# Fitting a minibinder to a Streptomyces STAS domain

How can a small protein cover an oily patch surrounded by positive charge? This site on a STAS domain-containing protein from Streptomyces mixes leucines and an isoleucine with small polar residues and several arginines. A binder has to bury the hydrophobic surface while accommodating groups that are costly to strip of water.

Target sequence: MSPLPANPPPASSPAAAGGPRIRVEAEPTASGTVLRLGGEIDTDTAGQLEAALARLLPDGDGGTRLPVLLDLSGVSFCDSTGLNVLLRARLRARRRHVLLSITAVSEQVARLLDITRTDTLFGLPSPRGPRGDGRRRHGA

Starting binder, 66 residues: SLKEKLKEIKKRFKNVEDEEDFDELIEEFLEVRLEFIEEGEDDGEYFSKIINVIFKVYDRLKKKKA

All structures and binding effects described here come from computation, and none has been measured. Each variant is built on, and compared with, the best design so far, called the template. Substitutions are always in the binder.

## Helix 2 of the binder

What happens when I26F is combined with E27G?

The predicted effect is negative, and the variant cannot be placed reliably on the target. In the template, I26 rests against target T116 and R117, while E27 forms a salt bridge with target R131. Phenylalanine may crowd the first site, and glycine both removes the charge and tends to loosen a helix.

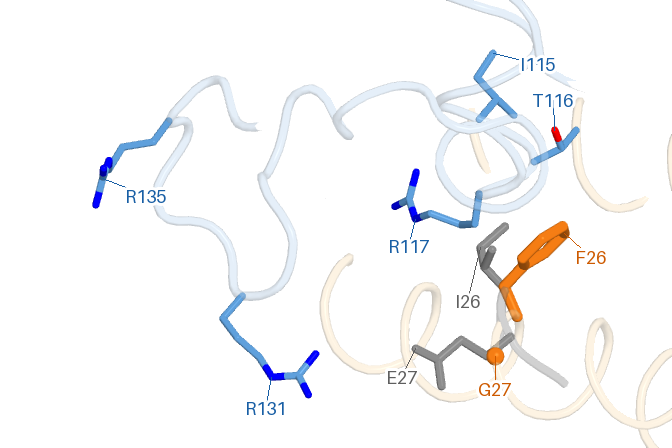
I26F and E27G near target T116, R117 and R131, with old side chains gray, new ones orange and target residues blue, as in all close-ups. The close-ups each come from a single predicted structure, whose polar contacts are dashed; a bond that most other predictions lack is treated as absent in the text.

How does the binder respond to L34M with E38P?

This pair is predicted to be deleterious, leaving the binding geometry uncertain. Template L34 only grazes target L87, and E38 lies against target L91. Proline lacks the backbone NH used in helical hydrogen bonds, which makes it a likely cause, although its effect is not separated from the methionine's.

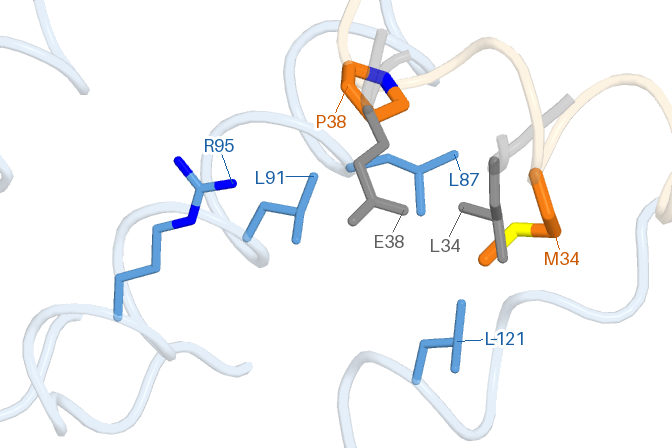
L34M and E38P near target L87, L91, R95 and L121.

## Where helices 2 and 3 meet the target

What does Y58H do on its own?

It is predicted to be beneficial and becomes the template. Histidine, in helix 3, keeps the tyrosine's contact with target I115 but gives up its hydrogen bond to target R128. Elsewhere, binder R33 reaches target L83 and binder I51 withdraws from target S80. These contacts offer no clear explanation for the gain.

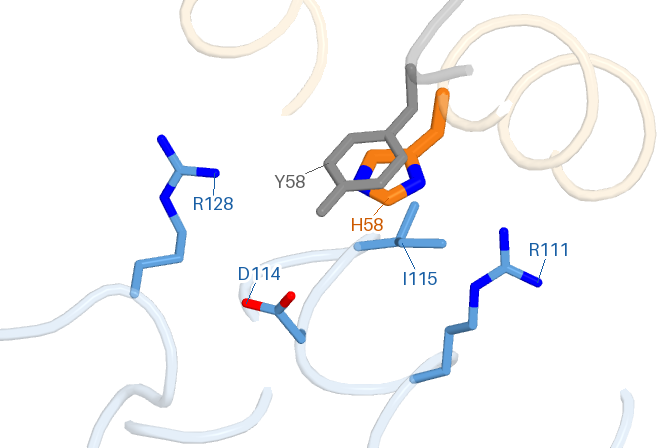
Y58H beside target R111, I115 and R128.

What comes of shortening two isoleucines with I26V and I51V?

The predicted effect is strongly positive, and both valines are carried forward. V26 touches target T116 as well as R117, and V51 settles against target S80, which I51 only brushed. Binder F47 gains contact with target S80 and L83, while binder R33 leaves target L83 and L87 and approaches the like-charged target R88. The smaller side chains may let both helices seat more closely, though neither can be credited alone.

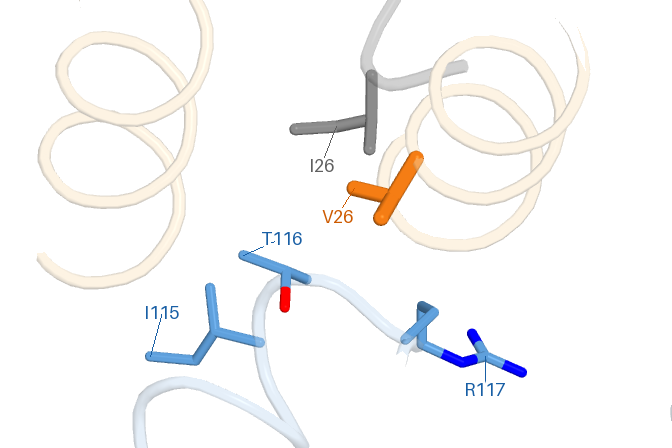
I26V beside target I115, T116 and R117.

How do S48Y and F55V fare together in helix 3?

They are predicted to be deleterious. Y48 still touches target S80 but lacks the serine's hydrogen bond. F55 lies across target R111, L112 and I115, whereas valine only just reaches I115. Binder F47 also loses target S80, and binder D42 its hydrogen bond to target N84. Reduced hydrophobic coverage and lost polar bonds could both contribute.

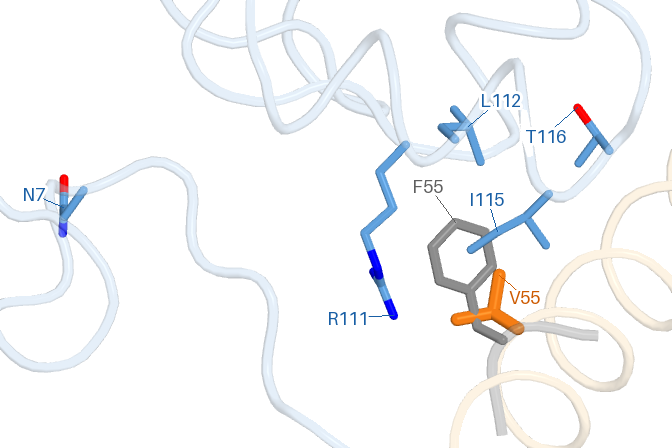
F55V near target R111, L112 and I115.

What follows from V26Y with G44N?

The predicted effect is strongly negative, with no dependable model of the complex. Template V26 fits against target T116 and R117, and G44 sits just within reach of target N84. Both substitutions add bulk where there may be little room, and the result echoes the earlier variant with a ring at position 26.

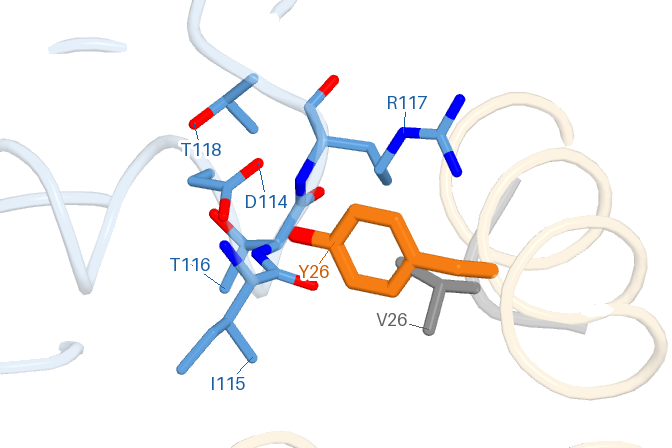
V26Y, laid onto the earlier design's pose, beside target T116, R117 and T118.

## The charged and nonpolar face of helix 2

What is the effect of E27D, which shortens an acid by one carbon?

It is predicted to be deleterious. The salt bridge switches from target R131 to R117, while binder E38 loses a backbone hydrogen bond with target R95 and binder F47 loses target L87. Since the charge is unchanged, the cost probably reflects aspartate's shorter reach or its weaker preference for helices.

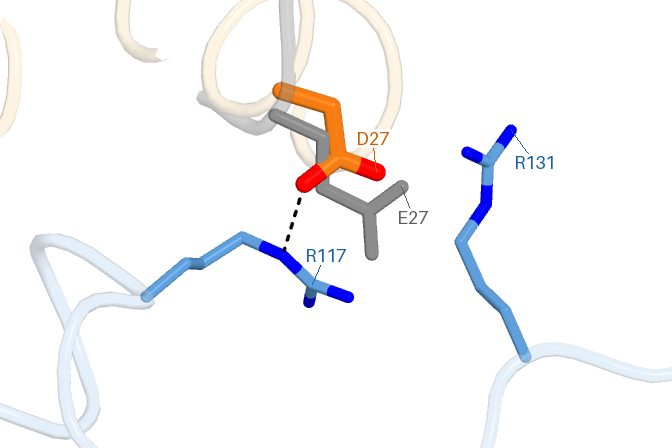
E27D with target R117 and R131.

Where do D23N and L30V lead?

The predicted effect is positive, and this variant becomes the template. D23 forms salt bridges with target R117 and R128, whereas N23 leans on the first and hydrogen-bonds to the second. V30 keeps the leucine's contact with target T118 but releases L121, and binder L34 now meets target L87. Better seating of the helix may outweigh the lost charge.

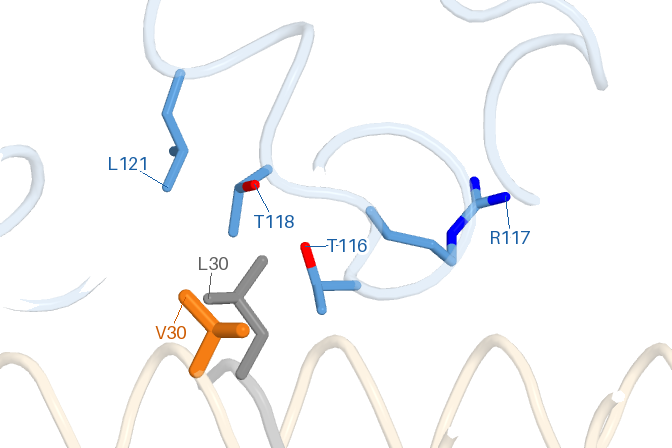
L30V near target T116, T118 and L121.

And what of N23E together with R33Y?

The pair is predicted to be strongly beneficial, and both substitutions are kept. E23 lies along target R117 and R128 and restores a salt bridge to R128. Y33 hydrogen-bonds to target N84, as the arginine does, but also covers N84 and L87 and removes a positive charge from beside target R88. Binder L34 gains target L121, and binder E41 gains a backbone hydrogen bond with target R88. Better charge matching and added burial plausibly work together.

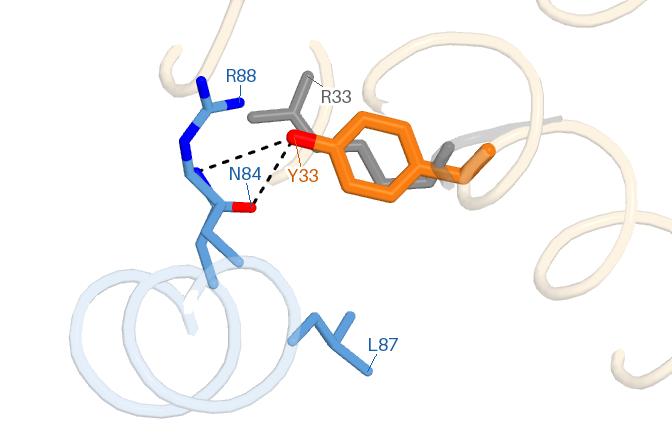
R33Y beside target N84, L87 and R88.

## The hydrophobic patch and its borders

How does E23M with F55Y compare?

Its predicted effect is negative. M23 stays against target R117 but loses R128 and the salt bridge. Y55 touches target L112 and I115 just as phenylalanine does, but brings a hydroxyl toward nonpolar surface. Either change could be costly. Binder V51 and I54 gain contacts with target T116 and I115 respectively, while binder L34 loses target L121.

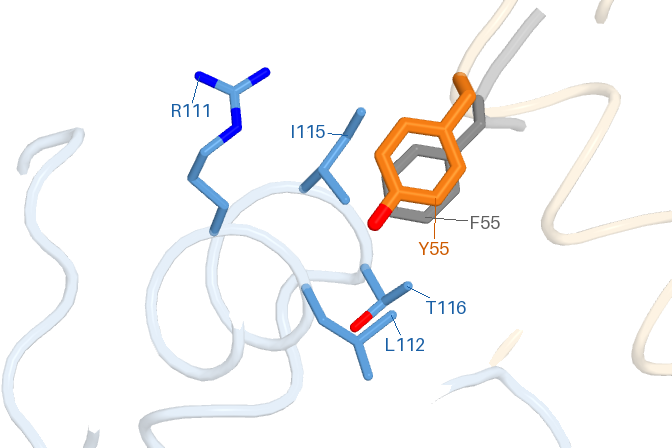
F55Y near target R111, L112 and I115.

What results from E41K and F47A?

They are predicted to be highly deleterious, and no trustworthy binding arrangement emerges. Template F47, in helix 3, spans target S80, L83, N84 and L87, far more than alanine could cover. E41, in the preceding loop, makes a backbone hydrogen bond with target R88, so lysine there may also introduce repulsion.

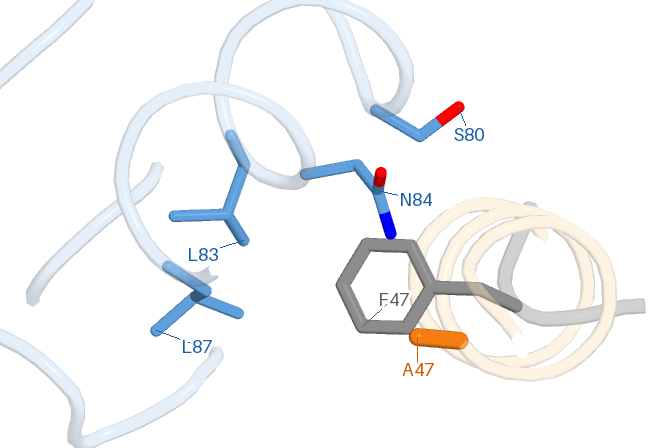
F47A beside target S80, L83, N84 and L87.

What happens with the hydrophobic substitutions V26L and I37M?

The predicted effect is negative. L26 retains the valine's contacts with target T116 and R117, but M37 touches only target L87 and R88, losing the isoleucine's contact with L91. Binder V30 parts from target T118, and binder E23 replaces E27 in the salt bridge with target R117. The longer side chains may shift helix 2 slightly out of place.

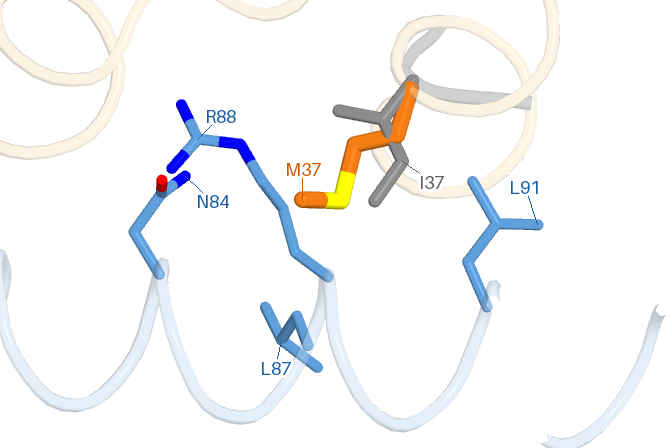
I37M near target L87, R88 and L91.

How does helix 3 respond to F47K with S48M?

This variant is predicted to be strongly deleterious, and its position on the target is unresolved. Lysine replaces the ring covering target L83 and L87 with a flexible, charged chain, and methionine cannot reproduce the hydrogen bond from S48 to target S80. Both variants lacking F47 fare badly, which suggests that the ring matters, although each carries a second substitution.

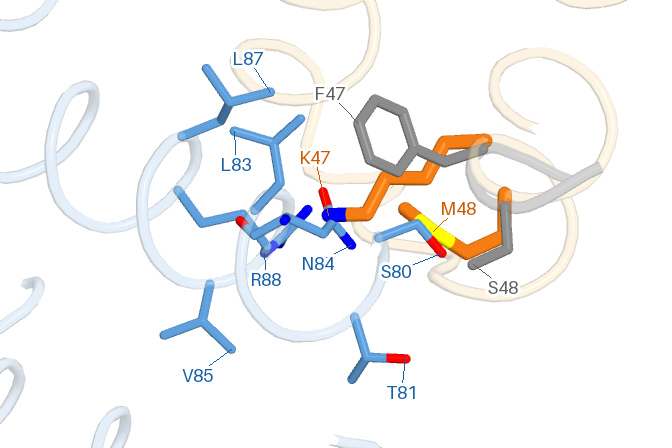
F47K and S48M, laid onto the earlier design's pose, near target S80, L83, N84 and L87.

## Around the target's loop arginines and I115

What do E19L and F55N bring?

Their predicted effect is negative. E19, in helix 2, forms a salt bridge with target R128, whereas leucine finds no lasting partner. N55 scarcely reaches target I115 and loses L112, probably being too small and polar for this surface. Binder I54 picks up target I115, but binder E41 loses its backbone bond with target R88.

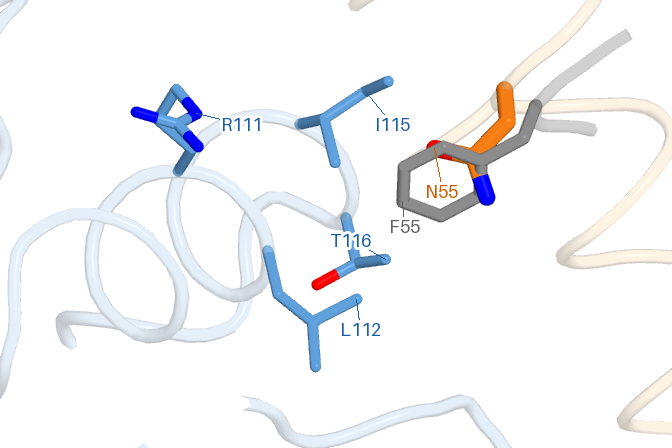
F55N near target L112, I115 and T116.

What about E19D with H58Y, a return to the starting tyrosine?

The pair is predicted to be neutral, so the template stands. D19 loses the salt bridge with target R128, and Y58 touches target I115 as histidine does. Unless the two effects cancel, that bridge is dispensable and either ring serves in this setting, despite histidine's earlier advantage.

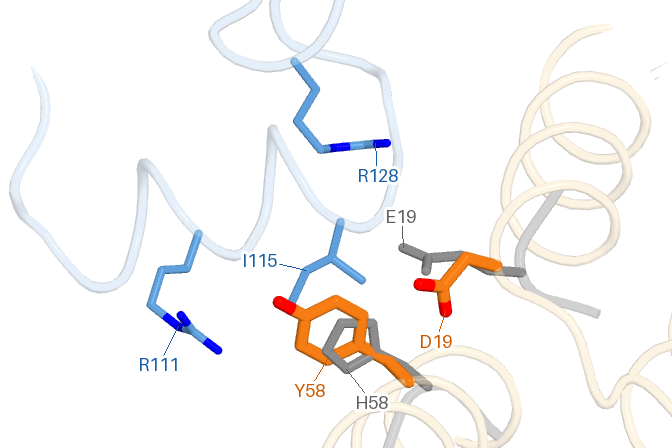
H58Y and E19D with target R111, I115 and R128.

How do E19W and H58T behave at the same positions?

Here the predicted effect is strongly negative. W19 makes no stable contact with the target, while T58 still touches target I115. Binder I54 gains I115 too, but binder L34 loses target L121 and binder E41 its bond with target R88. The previous variant tolerates losing the R128 bridge, so the cause may be the bulky tryptophan or threonine's poor fit in a helix.

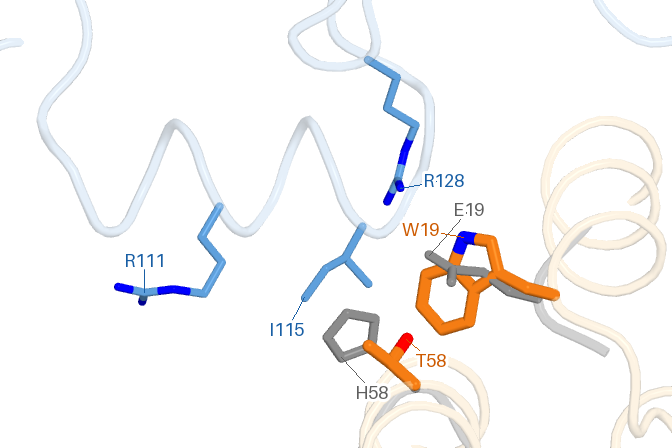
H58T and E19W with target R111, I115 and R128.

What is the result of E27P with Y33V?

It is predicted to be highly deleterious, and the complex cannot be modelled with confidence. Proline removes the salt bridge that template E27 now makes with target R117, and may kink helix 2. Valine can neither hydrogen-bond to target N84 nor match the tyrosine's coverage of N84 and L87.

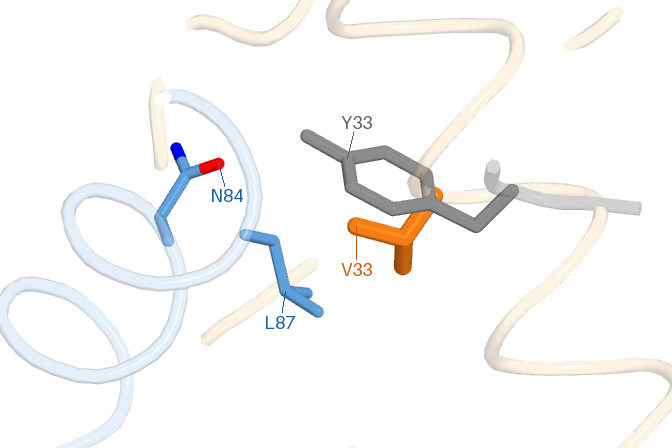
Y33V beside target N84 and L87.

## The assembled interface

The best design is the template established by N23E and R33Y. Relative to the start it carries D23E, I26V, L30V, R33Y, I51V and Y58H. It is predicted to bind far better, and its interface is modelled with confidence.

Final sequence: SLKEKLKEIKKRFKNVEDEEDFEELVEEFVEVYLEFIEEGEDDGEYFSKIVNVIFKVHDRLKKKKA

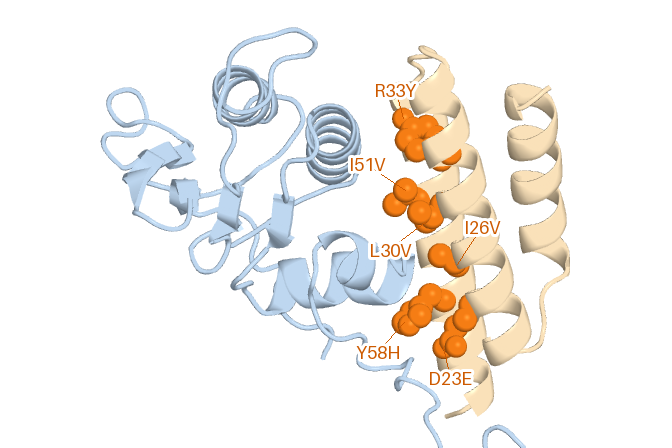
The final complex, with the target pale blue, the binder pale orange and side chains that differ from the start as orange spheres.

What does this target want from a binder?

The predictions favor aromatic and branched side chains over its hydrophobic surface: binder F47 on target L83 and L87, F55 on L112 and I115, Y33 on N84 and L87, and L34 and I37 among L87, L91 and L121. Compact residues suit the closer approaches, with valines at binder positions 26, 30 and 51, and S48 hydrogen-bonding to target S80. Position 58 accepts histidine or tyrosine against target I115.

Around the edge, the favored design pairs acids with arginines: binder E23 with target R128, E27 with R117, D42 with R88 and D59 with R111. Glutamate is preferred to aspartate at position 27, while the bridge from E19 appears optional.

The predictions argue against bulk at position 26, small or polar replacements for F47 and F55, positive charge near target R88, and proline or glycine in helix 2. Most of these lessons come from paired substitutions, so they are firmer for the combinations than for any single residue.